Researcher: A phenylalanine sits between an isoleucine and a lysine on the surface of our target, a cyclin-like domain-containing protein. A 67-residue minibinder lays its second and third helices across that patch.

Target sequence: MASAVNGGKEEYGKVVISLENCLLPKEKLIQTPSMKDGLDKEVEIDLRIVGCEFIQASGILLKLPQVAMATGQVLFQRFYFSKSFVKHDAEVYAMACIFLAAKIEEAPRRIRDIINVFHYIKQKRNNSLYMDFYQHPC

Starting binder: MKFKLSEENQKRFEKIERAFSEKSKKKNGRFSRRLKILYEAIKDLSEEINPEQIEVVLGLFEVLVDD

A model of the two together, with the target as the first chain:
Amino acid sequence: MASAVNGGKEEYGKVVISLENCLLPKEKLIQTPSMKDGLDKEVEIDLRIVGCEFIQASGILLKLPQVAMATGQVLFQRFYFSKSFVKHDAEVYAMACIFLAAKIEEAPRRIRDIINVFHYIKQKRNNSLYMDFYQHPC
Amino acid sequence: MKFKLSEENQKRFEKIERAFSEKSKKKNGRFSRRLKILYEAIKDLSEEINPEQIEVVLGLFEVLVDD
Repeated sequence: MASAVNGGKEEYGKVVISLENCLLPKEKLIQTPSMKDGLDKEVEIDLRIVGCEFIQASGILLKLPQVAMATGQVLFQRFYFSKSFVKHDAEVYAMACIFLAAKIEEAPRRIRDIINVFHYIKQKRNNSLYMDFYQHPC
Repeated sequence: MKFKLSEENQKRFEKIERAFSEKSKKKNGRFSRRLKILYEAIKDLSEEINPEQIEVVLGLFEVLVDD
């Protein structure tokens, strides 16, 4: 099991690094607005991961510096410690976070370019899931 | 400052603007920088004629007021 960490380390380490950037230990102990709205804790964690993955992927495609992507992820996490995923769409706010983070880190991108990149990432993700189901019928 | 925003969004913006201005006077340049970023973001978004994006970005700034 320890050596499986090395084999999955690149993918698992990448995911783990994203989780550490998005979640602090004491924040796992706090009841969030999403939990108060009835969202399952595991679903909330997944939404945080997905939102931060969108911010990272969009930042790479927009050729943003790593500090801008990290700033966007921090903004995303701060927002959802104050607001609920039930009431505030994660994808819409992730897009706004990278828009604002780019300005904060003095590497601004036009909102239209950010919108297009988010749509591209969503389309590629949906097509991949769709093709997987058709190629691997159970 | 005035932008081409809905009456509701203009009120939200002005509340944020006032809060950042007051906090920037007290002790730290981060709220002065946040005020600059607020103006730049809303200017860009008001030119796009997309009120949904404006509402989302205002929501982010409202959280930053309490930070």

Modeller: That is target F99, flanked by I111 and K103. Every target residue we discuss is numbered 75 or higher, so lower numbers belong to the binder. All structures and effects on binding here come from computation, not from experiment. Each design is compared with the baseline, the best binder so far.

Researcher: What happens with R33F, A41G and F61M? R33 hydrogen-bonds to the backbone of target I104, A41 rests against F99 and K103, and F61 meets L100.

Modeller: The design is predicted to bind far worse, and no reliable placement emerges. Losing the arginine's hydrogen bond and loosening helix 2 with glycine could both contribute.

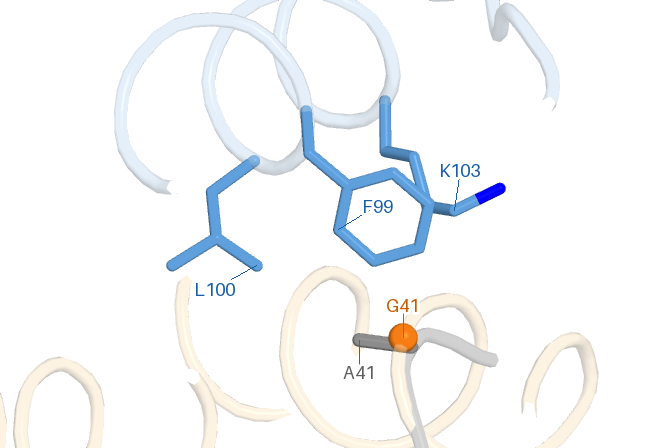
A41G beside target F99, L100 and K103, with the old side chain gray, the new one orange and target residues blue. Throughout, dashed lines are the polar contacts of just the one model drawn; the text counts only contacts that most of the models share.

Researcher: And I37V with L64N? I37 lies against target L100, K103 and I104, while L64 touches L75.

Modeller: These are predicted to destabilize the complex greatly, leaving the binder's position uncertain. Valine is shorter and asparagine is polar, so both helices probably lose hydrophobic contact.

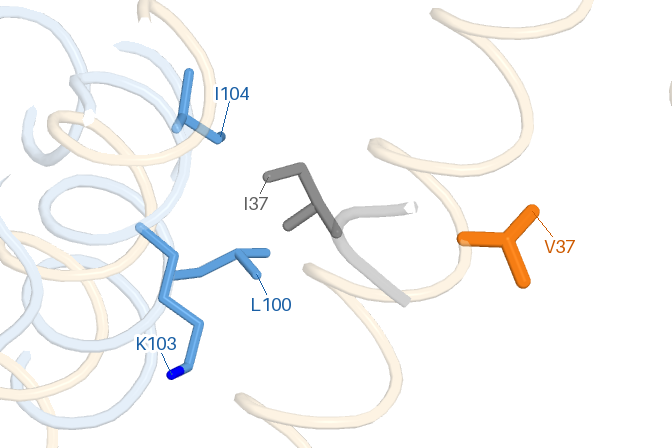
I37V overlaid on the baseline pose, near target L100, K103 and I104.

Researcher: How about F61L and D67E? F61 contacts target L100, and the terminal D67 forms a salt bridge with R78.

Modeller: That design is predicted to bind worse. L61 still reaches L100, but E67 makes only a backbone hydrogen bond with R78. The missing salt bridge may matter, as may the loss of the aromatic ring.

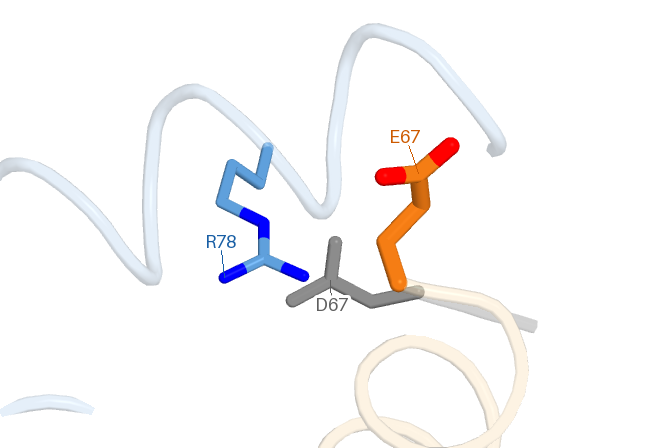
D67E beside target R78.

Researcher: Take I37D and A41W, both in helix 2, where the original residues cover target F99, L100, K103 and I104.

Modeller: The pair is predicted to destabilize the complex severely. There is no dependable structure to inspect, but burying a charge against leucine and isoleucine is generally costly, and tryptophan may not fit alanine's space.

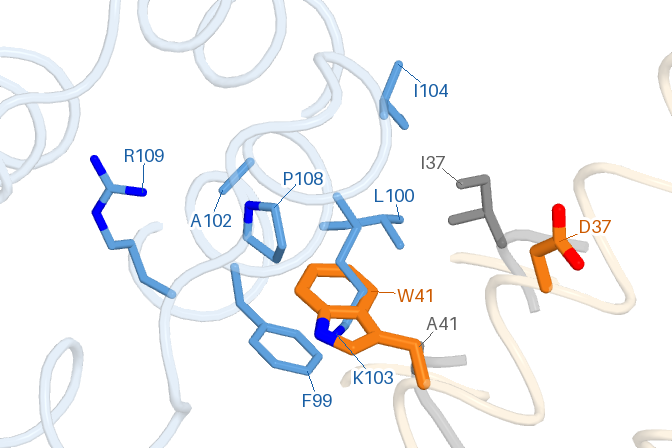
A41W and I37D overlaid on the baseline pose, around target F99, L100, K103 and I104.

Researcher: What of L60I and F61W? L60 nestles among target F79, Y93, A96, C97 and L100, and F61 shares L100.

Modeller: This one is predicted to bind worse. W61 adds a contact with I104, but I60 loses F79. Isoleucine branches closer to the backbone than leucine and may fill this pocket less well.

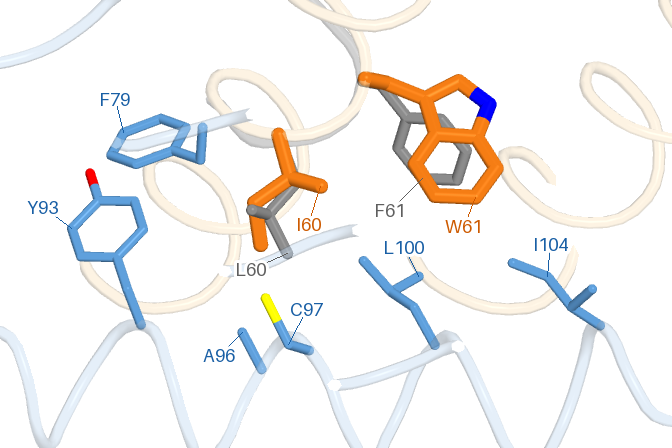
L60I and F61W among target F79, Y93, A96, C97, L100 and I104.

Researcher: E40 only grazes target K103, while V63 sits against F79, S82 and K83. What do E40Y and V63W do?

Modeller: They are predicted to destabilize the complex greatly, with no convincing bound arrangement. Tryptophan may crowd the end of helix 3, though the tyrosine could share the blame.

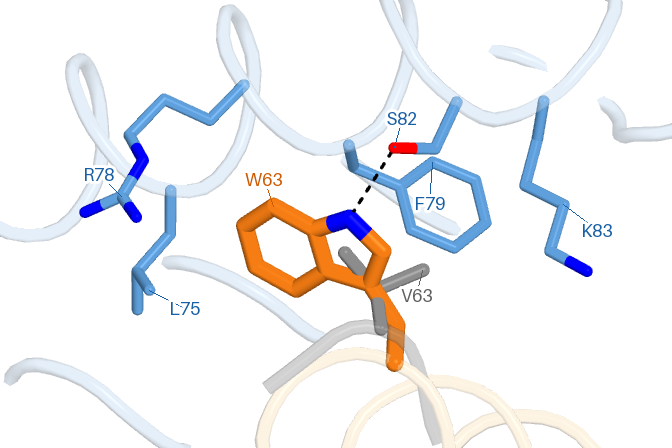
V63W near target L75, R78, F79, S82 and K83.

Researcher: Consider R33Y, Q53L and L60W. R33 bonds to the target's I104 backbone, Q53 brushes M95 and I111, and L60 fills the pocket between F79 and L100.

Modeller: The combination is predicted to bind worse. Y33 keeps the hydrogen bond, and L53 packs against A96 and I111. W60 reaches L75 but gives up Y93, A96 and C97, which suggests it is too large to sit where leucine does.

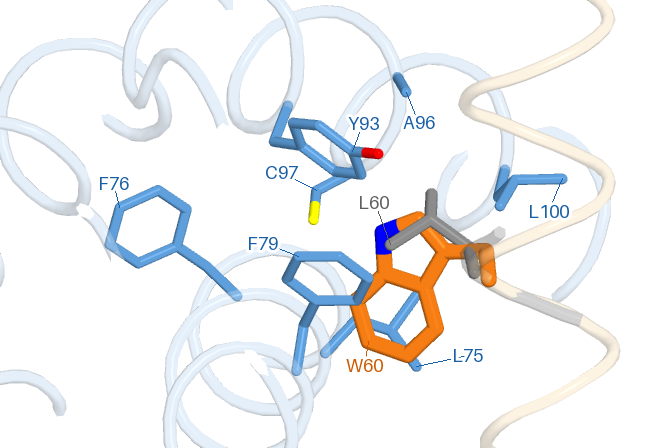
L60W among target L75, F79, Y93, A96, C97 and L100.

Researcher: And R33F, A41M and L45V? Along helix 2, R33 bonds to target I104, A41 meets F99 and K103, and L45 spans F99 and I111.

Modeller: This design is predicted to bind much worse. F33 touches I104 without the hydrogen bond, M41 adds L100, and V45 scarcely reaches F99 or I111. Binder V57 also loses F99, so poorer packing around that ring is a plausible cause.

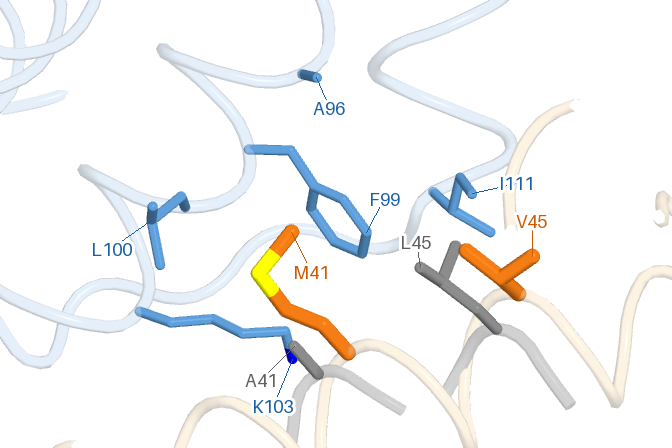
A41M and L45V beside target F99, L100, K103 and I111.

Researcher: What about V56F with F61W? V56 contacts target V92, Y93 and A96, and F61 contacts L100.

Modeller: Together they are predicted to destabilize the complex strongly. F56 keeps V92 and Y93 but loses A96, while W61 stays on L100. The larger rings might keep helix 3 from seating closely.

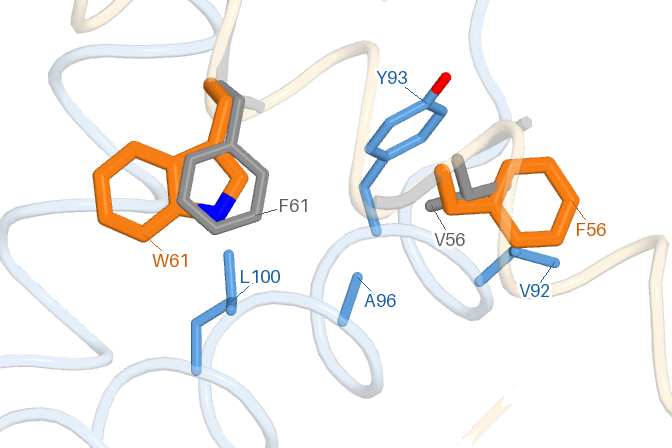
V56F and F61W near target V92, Y93, A96 and L100.

Researcher: How do E40Q and Q53E fare? E40 skims target K103, and Q53 skims M95 and I111.

Modeller: The design is predicted to bind far worse. Q40 still skims K103, and E53 just reaches I115. Such small contact changes don't explain so large an effect, although a charge beside hydrophobic residues may be unfavorable.

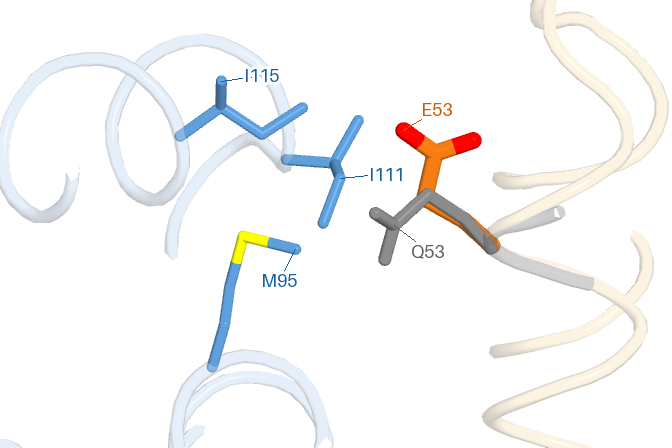
Q53E near target M95, I111 and I115.

Researcher: Suppose the substitutions are Q53L, E55D and F61L. Q53 lightly touches target M95 and I111, E55 has no lasting contact, and F61 leans on L100.

Modeller: They are predicted to destabilize the complex. L53 packs against M95, I111 and I115, and L61 retains L100, but binder I37 loses K103. The smaller residue at 61 or aspartate's weaker helix preference may outweigh the added packing.

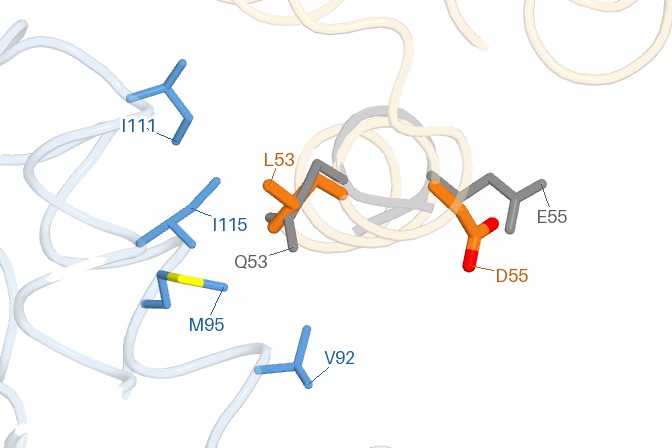
Q53L and E55D with target V92, M95, I111 and I115.

Researcher: What about I37F, L60S and L64V? I37 covers target L100, K103 and I104, L60 occupies its pocket, and L64 meets L75.

Modeller: That binder is predicted to bind far worse and has no trustworthy pose. Small, polar serine would probably leave the hydrophobic pocket unfilled, but its effect can't be separated from the other two.

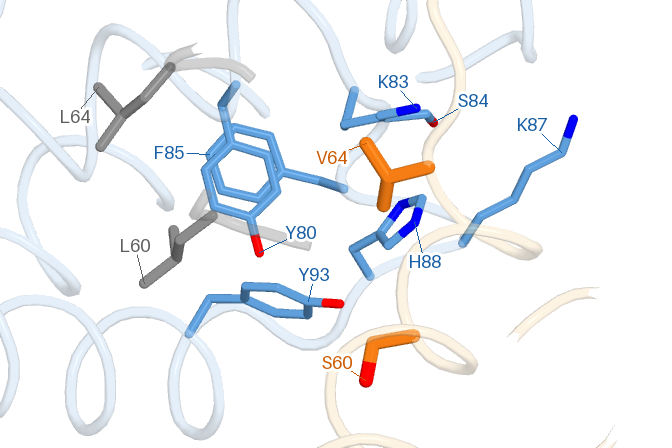
L60S and L64V overlaid on the baseline pose, with target Y80, K83, H88 and Y93.

Researcher: And N50P, G59D and D67E? N50, in the loop between the two helices, has no steady partner, G59 hardly touches target F79, and D67 pairs with R78.

Modeller: The design is predicted to bind about as well, so the starting binder remains the baseline. P50 makes no lasting contact, and E67 keeps the salt bridge. D59 packs against F79 and Y93 and hydrogen-bonds to Y93. That gain may be offset by binder E48 losing its salt bridge to R112, and L60 losing Y93.

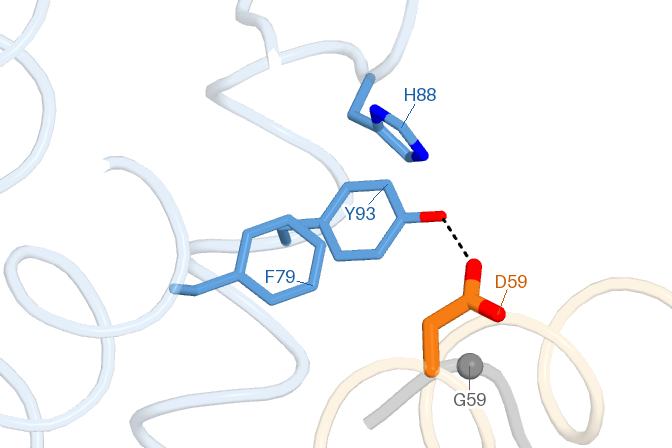
G59D beside target F79, H88 and Y93.

Researcher: What follows from E48Y, V56W and L60M? E48 touches target I111 and pairs with R112, while V56 and L60 share Y93 and A96.

Modeller: They are predicted to destabilize the complex greatly. The binder adopts a different pose, with Y48 at F79 and S82, W56 at F99, K103 and P108, and M60 at F99 and I111. Presumably the original arrangement accommodates these side chains poorly.

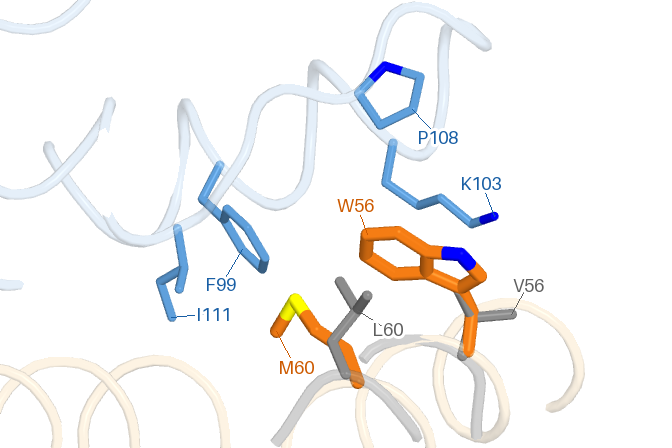
L60M and V56W near target F99, K103, P108 and I111, with the baseline binder overlaid on this design's pose.

Researcher: How about D44E and V56A? D44 forms a salt bridge with target K103, and V56 touches V92, Y93 and A96.

Modeller: This pair is predicted to stabilize the complex, and both substitutions enter the baseline. E44 keeps the salt bridge, packs against F99 and I111, and hydrogen-bonds to the I111 backbone. A56 touches only Y93, but binder E52 now meets V92, and Q53 bonds to the backbones of V92 and A96. Glutamate's extra reach may help, and alanine may let helix 3 settle closer.

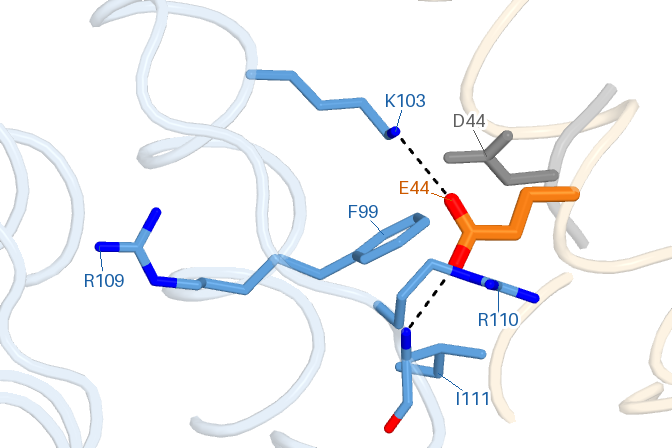
D44E among target F99, K103, R110 and I111.

Researcher: From that baseline, what do A56V, G59D and F61L do? A56 touches target Y93, G59 grazes F79 and Y93, and F61 meets L100.

Modeller: The result is predicted to bind worse. V56 regains V92, D59 bonds to Y93, and L61 holds L100, but the new contacts of E52 and Q53 disappear. That fits the idea that a small residue at 56 allows a closer approach, though F61L may also contribute.

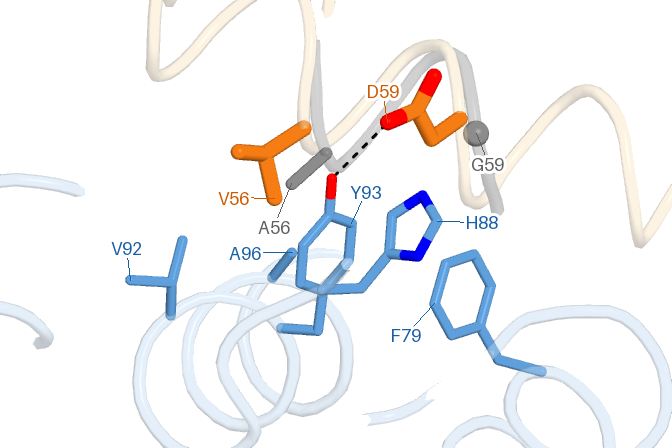
A56V and G59D near target F79, V92, Y93 and A96.

Researcher: And A41L, L45P and G59S? A41 contacts target F99 and K103, L45 contacts F99 and I111, and G59 brushes F79 and Y93.

Modeller: These are predicted to destabilize the complex. L41 keeps alanine's partners, and S59 packs against both rings. P45 loses steady contact, and E44 loses F99, its salt bridge and its hydrogen bond, although binder E47 picks up I111. Proline probably distorts this part of helix 2.

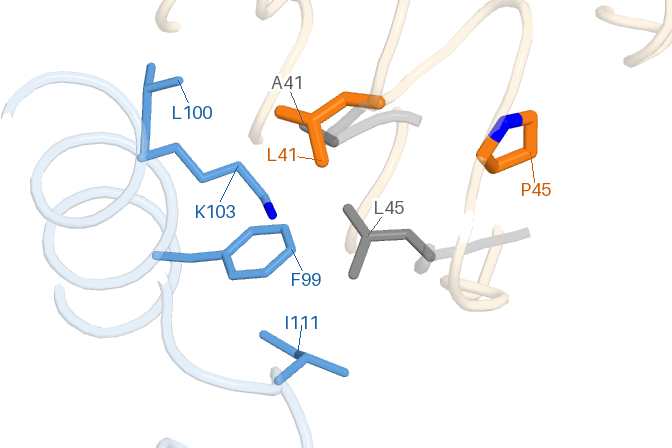
A41L and L45P beside target F99, L100, K103 and I111.

Researcher: What about I37M, N50L and G59D? In this baseline I37 rests on target K103 and I104, N50 just reaches I111 and I115, and G59 skims F79 and Y93.

Modeller: The design is predicted to bind better and becomes the baseline. M37 keeps the same partners, L50 packs against I111, R112 and I115, and D59 meets both rings and bonds to Y93. Binder R33 gains a bond to the K103 backbone, while E44 loses its K103 salt bridge and Q53 its backbone bonds. Leucine covering two isoleucines is a plausible source of the gain, but no design isolates it.

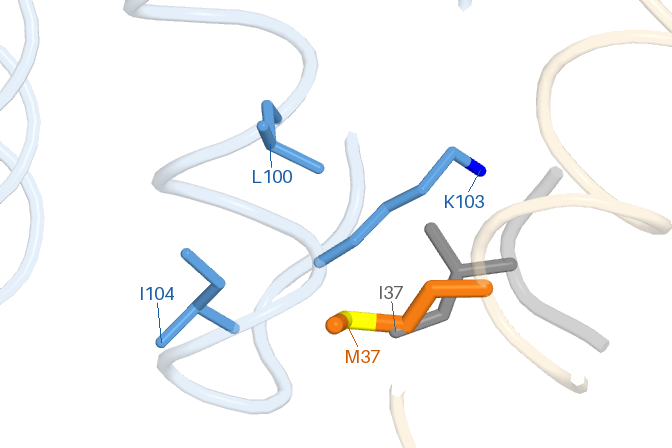
I37M beside target L100, K103 and I104.

Researcher: How do E40D and Q53L compare? E40 grazes target K103, and Q53 lightly touches V92, M95, A96 and I111.

Modeller: They are predicted to leave binding about the same, and neither is kept. D40 still grazes K103. L53 packs against V92, A96, I111 and I115, but binder V63 loses F79, perhaps cancelling the benefit.

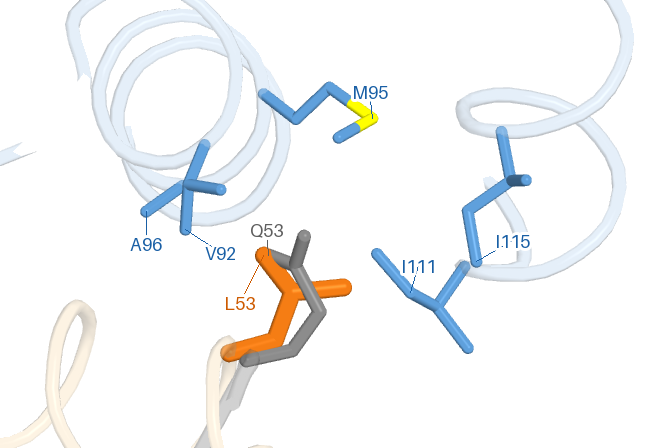
Q53L among target V92, M95, A96, I111 and I115.

Researcher: Which design is best overall?

Modeller: The one carrying I37M, D44E, N50L, V56A and G59D. It is predicted to bind far better than the starting binder, with a confidently modelled interface.

Its sequence: MKFKLSEENQKRFEKIERAFSEKSKKKNGRFSRRLKMLYEAIKELSEEILPEQIEAVLDLFEVLVDD

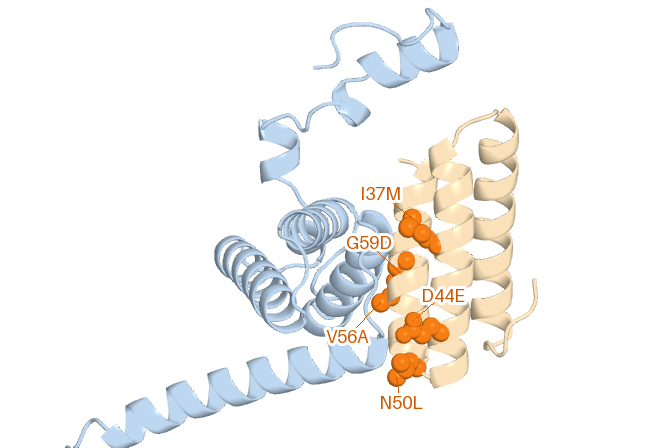
The whole final complex, with the target pale blue, the binder pale orange and side chains that differ from the start as orange spheres.

Researcher: So what does this target want from a binder?

Modeller: The predictions favor a closely fitted hydrophobic center. Binder L60 fills the pocket of target F79, A96, C97 and L100, with F61 and V63 alongside. A41, L45 and V57 surround target F99, M37 covers I104, and L50 covers I111 and I115. Small alanine appears to suit position 56.

Around that center they favor polar side chains that reach a partner. In the best design, R33 bonds to the target backbone and pairs with E106, E44 reaches R110 and the I111 backbone, and D59 bonds to Y93. E48 and D67 pair with R112 and R78, respectively.

Because the substitutions come in groups, individual preferences are inferences. Still, the predictions argue against bulky residues at 41, 56 and 63, replacing L60 or F61, negative charge at 37 or 53, and valine or proline at 45.